The binder covered a surface formed by helices and adjoining loops of a helix-turn-helix domain-containing protein from Priestia, where aromatic and aliphatic side chains lay among polar and charged ones. The target sequence, which may represent a single domain of that protein, was: MPRPSNKRSKLGRFLEKHGYNRKQLGDMANLNRSTVTRLYNDSSYMPSGSTISKVMKALRKLDPSLKAEDFFDV

The binder was a nanobody (VHH) of 122 residues with the starting sequence: QLQLVESGGGLVQAGGSLRLSCTASGFFNSMGWFRQGPGKEREFVASIEIVRGRTYYADSVKGRFTISRDNAKNTLYLQMNSLKSEDTAVYYCATQLYYKGRLTRVEDVDYWGKGTRVTVSS

Here is the predicted structure of the unmutated complex.
């Protein structure tokens, strides 16, 4: 059963819980707006390894112990 | 392009309370409060890690001050109770953009607010 797609991904929920928005992630991870929107709102989106790497580099600035497995099915 | 907006300073009698606030929207690891008393260097007061939720306090304020953050409002608070004359200072909101240890030293701060003055009268 797919997850409801009006719904934040694991990554989106994490960022919202801590007060971050998609623009801030996009700026810090150097990702375009459409990619960031999909990362937030499509829990079935399987981003490229390059996109995952950019996201994780940004997230580890907040907490260096964060792993890709916390947010993506890798 | 971080914007820090501080408020809540003022004149208060010893033993009284004040609550400082600082609104700061940004992709940063930690926020905190530092202060600079008359003729003194800027010193650490309290800090909070946004993701981990850990808090740190200077010994001089432990048990009297409480730092907290409302994540939905991007607002940092410092509840200051049992105020003493030696708490008189300009209080600065401070941010640390990425994790490089606890936010407890001036050299660990990436962006400063303009400060809000707290005067504790006897």
């Amino acid at each position: 059963m797919p997850r409801p797609s009006n719904k934040r991904s694991k990554l989106g929920r994490f960022l919202e819980k801590h007060g971050y928005n998609r623009k801030q992630l996009g700026d810090m991870a150097n990702l375009n707006r459409s990619t960031v929107t999909r990362l937030y709102n499509d829990s079935s989106y399987m981003p490229s390894g390059s996109t995952i790497s950019k996201v994780m580099k940004a997230l580890r600035k907040l907490d260096p112990s964060l792993k890709a497995e916390d947010f993506f099915d890798v | 392009q971080l914007q820090l907006v501080e408020s809540g300073g003022g004149l208060v009698q010893a033993g009284g309370s004040l609550r400082l606030s600082c609104t700061a929207s940004g992709f940063f690891n930690s926020m905190g409060w530092f202060r600079q008393g008359p003729g003194k260097e800027r010193e650490f007061v309290a800090s909070i890690e946004i993701v981990r939720g850990r808090t740190y306090y200077a010994d001089s304020v432990k048990g009297r001050f409480t730092i907290s953050r409302d994540n939905a409002k991007n607002t940092l608070y410092l509840q200051m109770n049992s105020l003493k004359s030696e708490d008189t200072a300009v209080y600065y909101c401070a941010t640390q953009l990425y994790y490089k240890g606890r936010l407890t030293r001036v050299e660990d701060v990436d962006y400063w607010g303009k400060g809000t003055r707290v005067t504790v009268s006897s």

Every structure described here, and every effect on binding, came from computation rather than measurement. Residues were numbered sequentially along each chain, without an antibody numbering scheme. Each trial made one edit to the best design so far, called the reference, and was compared with it. The starting design was the first reference.

In trial 1, the edit V51L was predicted to lower affinity for the target sharply. Binder V51 had rested against target F14, H18 and L62, whereas the leucine variant could not be placed on the target with confidence. Leucine is also hydrophobic, but it is longer and branches farther from the backbone, so the loss suggested that shape mattered here as well as nonpolar character. Valine was retained.

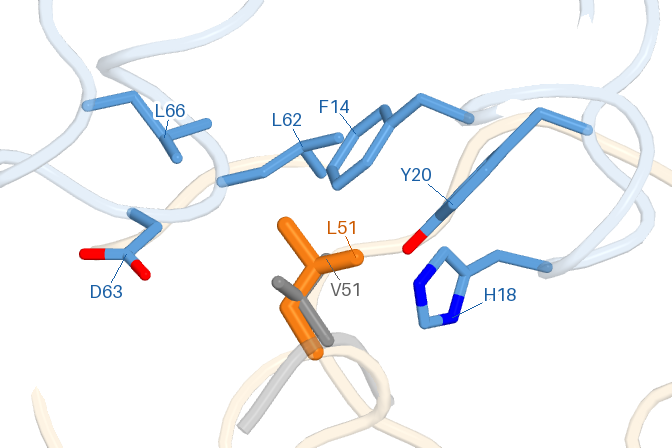
Close-up of V51L, with the old side chain in gray, the new one in orange, and target F14, H18, Y20, L62, D63 and L66 in blue. Only one of the repeated predictions is pictured each time, with dashes for its possible hydrogen bonds; some don't hold up in repeat predictions, and the text doesn't count them.

After Y99D, in trial 2, modelled binding moved far below that of the reference. Binder Y99 had lain against target P64 and formed a hydrogen bond from its backbone to that of target K61. With aspartate, no reliable complex emerged. A short, charged side chain is a poor substitute for an aromatic ring beside a proline, and losing that support may also have unsettled the backbone pairing. Tyrosine stayed.

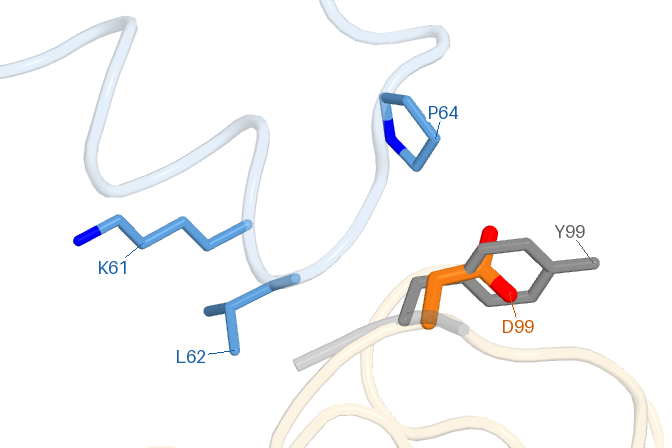
Close-up of Y99D with target K61, L62 and P64.

Bearing F27W, the binder of trial 3 was predicted to bind the target far more strongly. Binder F27, in the first antigen-binding loop, had occupied a largely hydrophobic pocket lined by target Y20, Q24, M28, A58 and L62. Tryptophan kept these contacts, reached target L15, L25 and L59 as well, and formed a hydrogen bond to the backbone of A58. The larger indole probably filled the pocket more completely, and its ring NH supplied a donor that phenylalanine lacks. This variant became the reference.

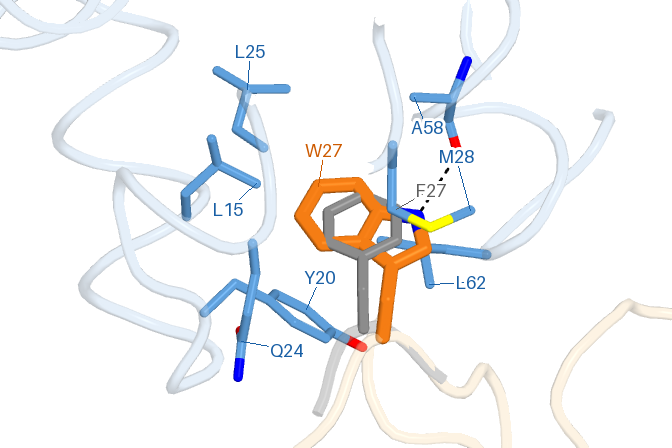
Close-up of F27W with target L15, Y20, Q24, L25, M28, A58 and L62.

In trial 4, the computed effect of N29D was a large reduction in binding. Binder N29 had sat against target L62, and the aspartate variant had no dependable binding mode. Because the two side chains are almost the same size, charge was the likely cause: a carboxylate pressed against leucine gives up water without gaining a polar partner. The edit was dropped.

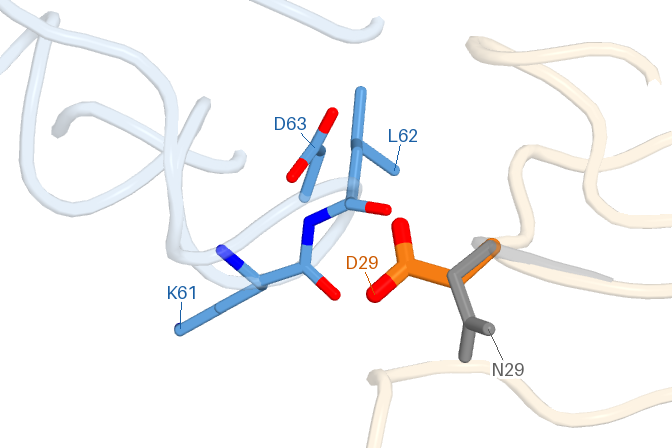
Close-up of N29D, laid onto the earlier design's pose, with target K61, L62 and D63.

Edited by V51Y in trial 5, the binder was expected to bind much less strongly. In the reference, binder V51 now contacted target F14, L62 and D63. The position of the tyrosine variant on the target was uncertain, so no new contacts could be assigned. A phenol ring was plausibly too large for a space that accommodated valine, and the reference stood.

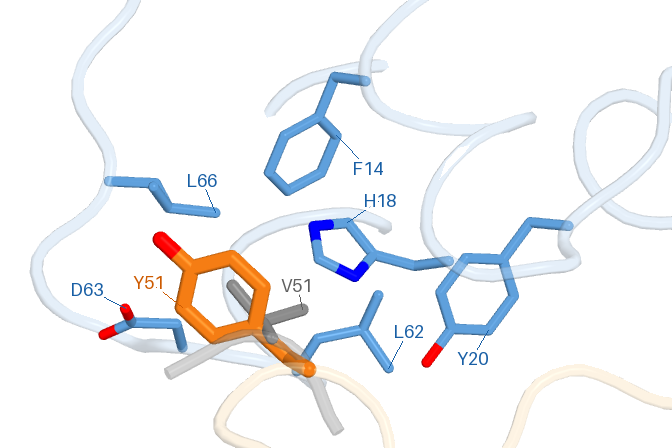
Close-up of V51Y with target F14, H18, Y20, L62, D63 and L66.

When G26E was introduced in trial 6, predicted affinity fell steeply. Binder G26 had only grazed target Y20 and Q24, and the variant gave no trustworthy complex, so the contacts did not explain the loss. Glycine can adopt backbone angles and fit spaces that other residues cannot, and either property may have helped seat the neighboring binder W27. The added charge could also have contributed. Glycine was kept.

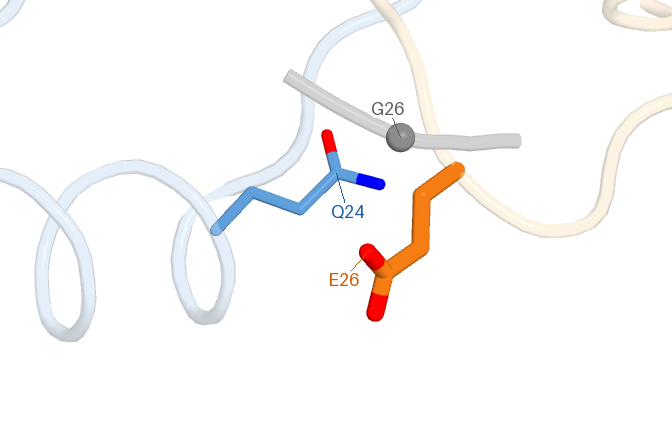
Close-up of G26E, laid onto the earlier design's pose, with target Q24.

Per the model, Y98N in trial 7 raised affinity for the target. Binder Y98 had leaned on target K61, while the smaller asparagine scarcely reached it. No new contact accounted for the gain. One possibility was that accommodating the bulky ring cost more than its contact with the lysine returned. The edit was carried forward alongside W27.

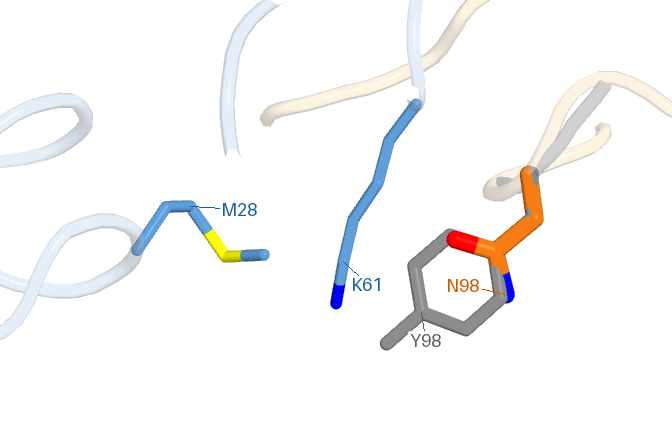
Close-up of Y98N with target M28 and K61.

After the reversal W27F, in trial 8, computed binding moved downward relative to the reference. Phenylalanine still touched target Y20, Q24, L25, M28, A58 and L62, but it lost L15, L59 and the hydrogen bond to the A58 backbone. Contacts gained elsewhere, between binder V51 and target L62 and between binder N98 and target K61, did not make up the difference. The preference for tryptophan thus held with either tyrosine or asparagine at binder position 98, and W27 remained.

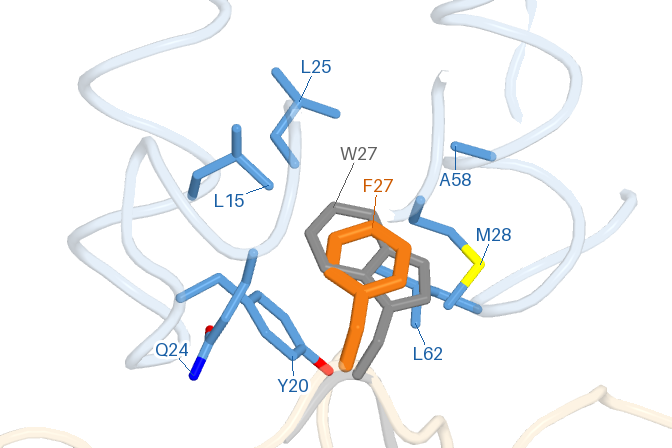
Close-up of W27F with target L15, Y20, Q24, L25, M28, A58 and L62.

Carrying N98E, the binder of trial 9 was modelled to bind with about the same strength as the reference. Glutamate lay against target K61, which asparagine had only brushed, but the opposite charges formed no salt bridge in the model. Lysine is flexible and usually well solvated at a protein surface, which may explain why closer contact brought no clear benefit. Asparagine was retained.

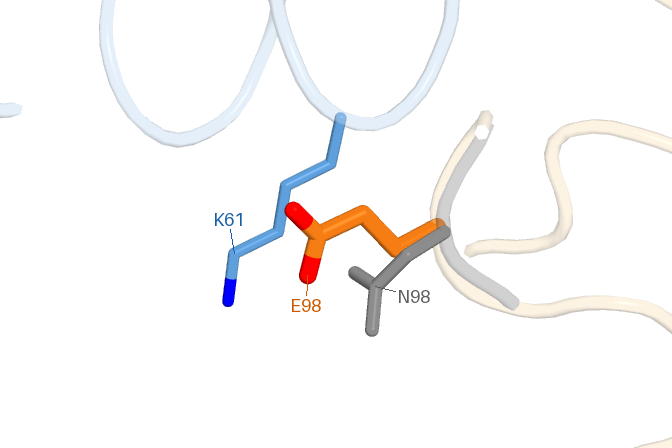
Close-up of N98E with target K61.

In trial 10, Y99F did essentially nothing to predicted binding. Phenylalanine preserved the contact with target P64, although the backbone hydrogen bond with target K61 disappeared, as did a hydrogen bond from binder R69 to the backbone of target H18. Taken with the aspartate variant, this suggested that the ring against the proline mattered more than the tyrosine hydroxyl or those hydrogen bonds. The reference kept Y99.

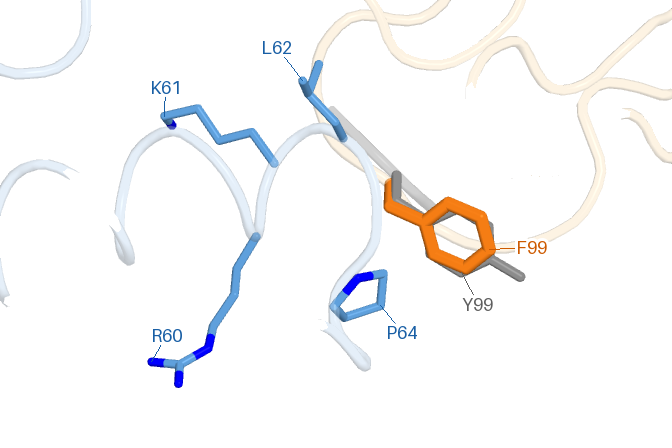
Close-up of Y99F with target R60, K61, L62 and P64.

With the edit N29A, in trial 11, the binder was expected to bind more strongly. Alanine contacted target L62 just as asparagine had, so the gain involved no new partner. A methyl group probably suited the leucine surface better than an amide, which is costly to strip of water. That reading fitted the order at this position, with nonpolar alanine ahead of polar asparagine and charged aspartate far behind. A29 joined W27 and N98 in the reference.

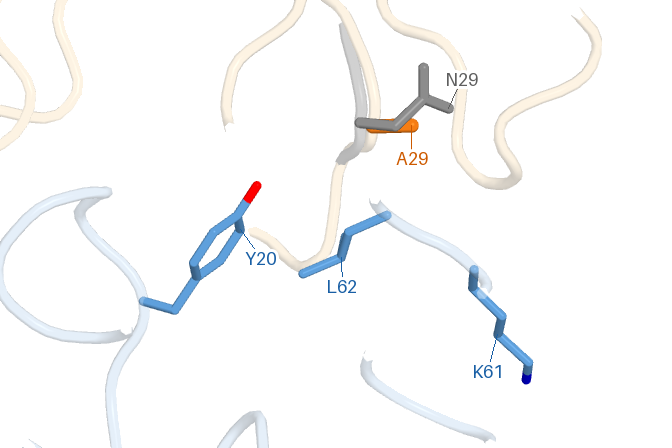
Close-up of N29A with target Y20, K61 and L62.

When F28D was put into the binder in trial 12, computed affinity fell. Both residues formed a hydrogen bond to target Y20 through their backbone. Nearby, binder S25 exchanged its side-chain hydrogen bond to target Q24 for one made by its backbone. These small differences did not clearly explain the decline, though a charge beside binder W27 may have disturbed the loop. The edit was not kept.

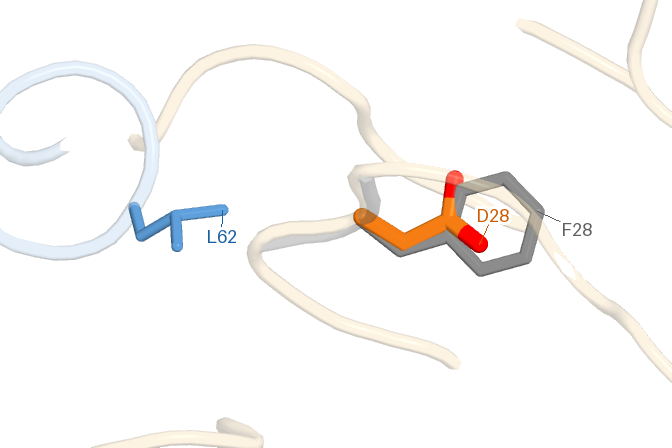
Close-up of F28D with target L62.

According to the model, F28L in trial 13 left affinity about where it was. Leucine maintained the hydrogen bond from the binder backbone to target Y20. Since aspartate had kept that bond too, the difference between the variants probably lay in the side chain, which seemed to benefit from being hydrophobic without having to be aromatic. F28 stayed in the reference.

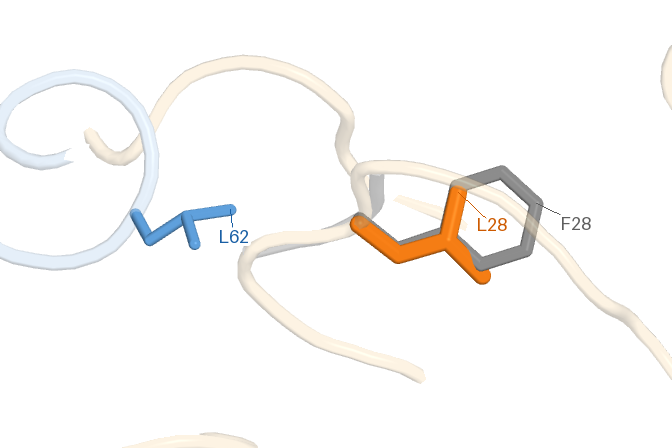
Close-up of F28L with target L62.

Following R52Y, in trial 14, modelled binding dropped far below the reference. Binder R52 had lain along target D63 and formed a salt bridge with it. Tyrosine still touched D63 and made hydrogen bonds to both that residue and target S65, but it could not supply a positive charge. The neutral hydrogen bonds were apparently a poor exchange for the ion pair on this target loop, and arginine was retained.

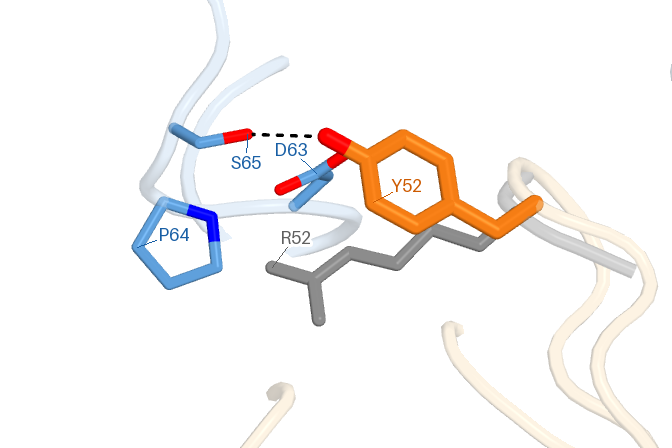
Close-up of R52Y with target D63, P64 and S65.

Bearing V51I, the binder of trial 15 had a predicted binding strength close to that of the reference. Valine at this stage contacted target F14 and D63, whereas isoleucine contacted F14, H18 and L62. The hydrogen bond from binder R69 to the target H18 backbone was lost. Isoleucine is the same size as leucine but, like valine, branches at the beta carbon, so the contrast with V51L pointed to branching rather than volume alone. Valine was kept.

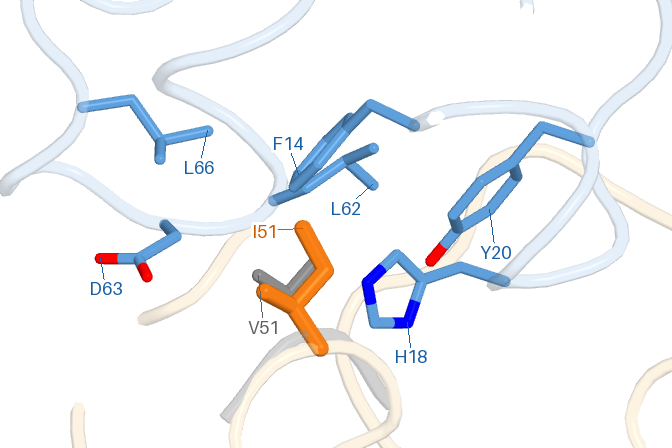
Close-up of V51I with target F14, H18, Y20, L62, D63 and L66.

In trial 16, N98G made no appreciable difference to computed binding. Binder N98 had settled against target K61 in the current reference, and glycine left only a marginal contact. With asparagine, glutamate and glycine performing alike, the earlier gain at this position more likely came from removing tyrosine than from anything particular to asparagine. The reference was unchanged.

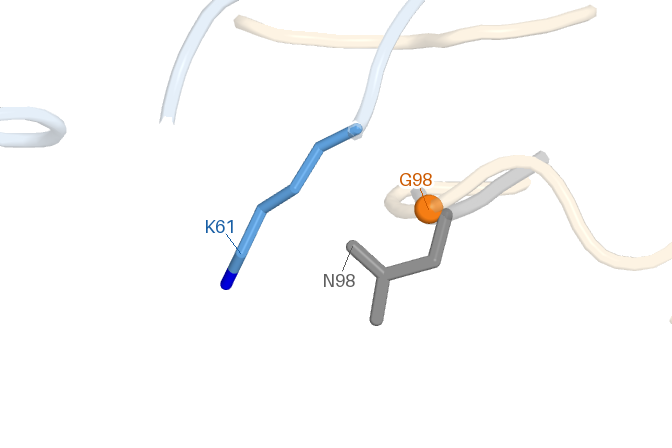
Close-up of N98G with target K61.

Once edited by V51K, in trial 17, the binder was expected to bind far less strongly. Valine had been in contact with target F14 and D63, and the lysine variant could not be positioned reliably. Although D63 offered a possible charge partner, a long, charged side chain was probably ill suited to the space beside F14. Like leucine and tyrosine, lysine also lacks a beta branch. The edit was set aside.

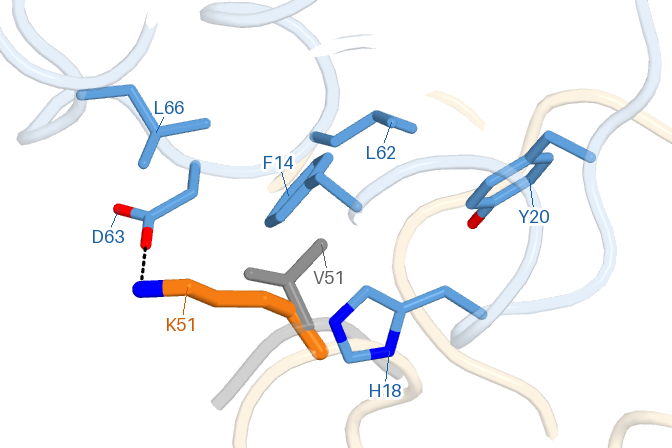
Close-up of V51K with target F14, H18, Y20, L62, D63 and L66.

The best design overall was the reference established in trial 11, which carried F27W, N29A and Y98N. It was predicted to bind far better than the starting design, and its interface was modelled with confidence. Its sequence was: QLQLVESGGGLVQAGGSLRLSCTASGWFASMGWFRQGPGKEREFVASIEIVRGRTYYADSVKGRFTISRDNAKNTLYLQMNSLKSEDTAVYYCATQLNYKGRLTRVEDVDYWGKGTRVTVSS

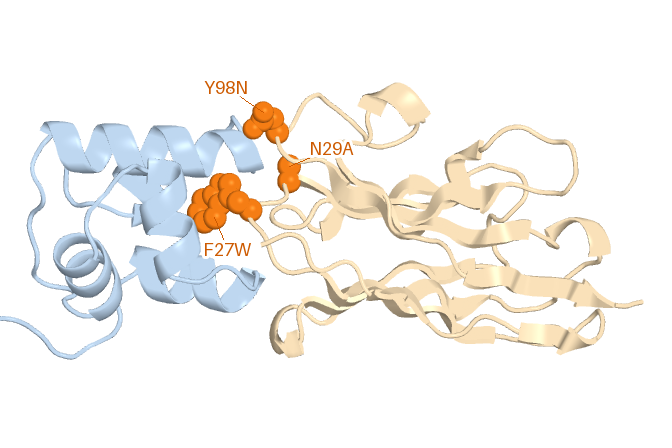
The whole final complex, with the target in pale blue, the binder in pale orange, and the side chains changed by F27W, N29A and Y98N as orange spheres.

Taken together, the predictions favored tryptophan at binder position 27, filling the hydrophobic pocket between the target's helices and bonding to the backbone of target A58. Around it, they favored glycine at binder position 26, a hydrophobic residue such as phenylalanine or leucine at 28, and alanine at 29 against target L62. Elsewhere on the binder, they favored valine or isoleucine at 51 beside target F14, arginine at 52 paired with target D63, and tyrosine or phenylalanine at 99 against target P64. Binder position 98 accepted asparagine, glutamate or glycine. Binder S25, I50, R69 and N71 added hydrogen bonds but were never varied, so their preferences remained unknown. The predictions argued against acidic side chains at binder positions 26, 28, 29 and 99, against leucine, tyrosine or lysine at 51, against tyrosine at 98, and against trading the salt bridge at 52 for neutral hydrogen bonds.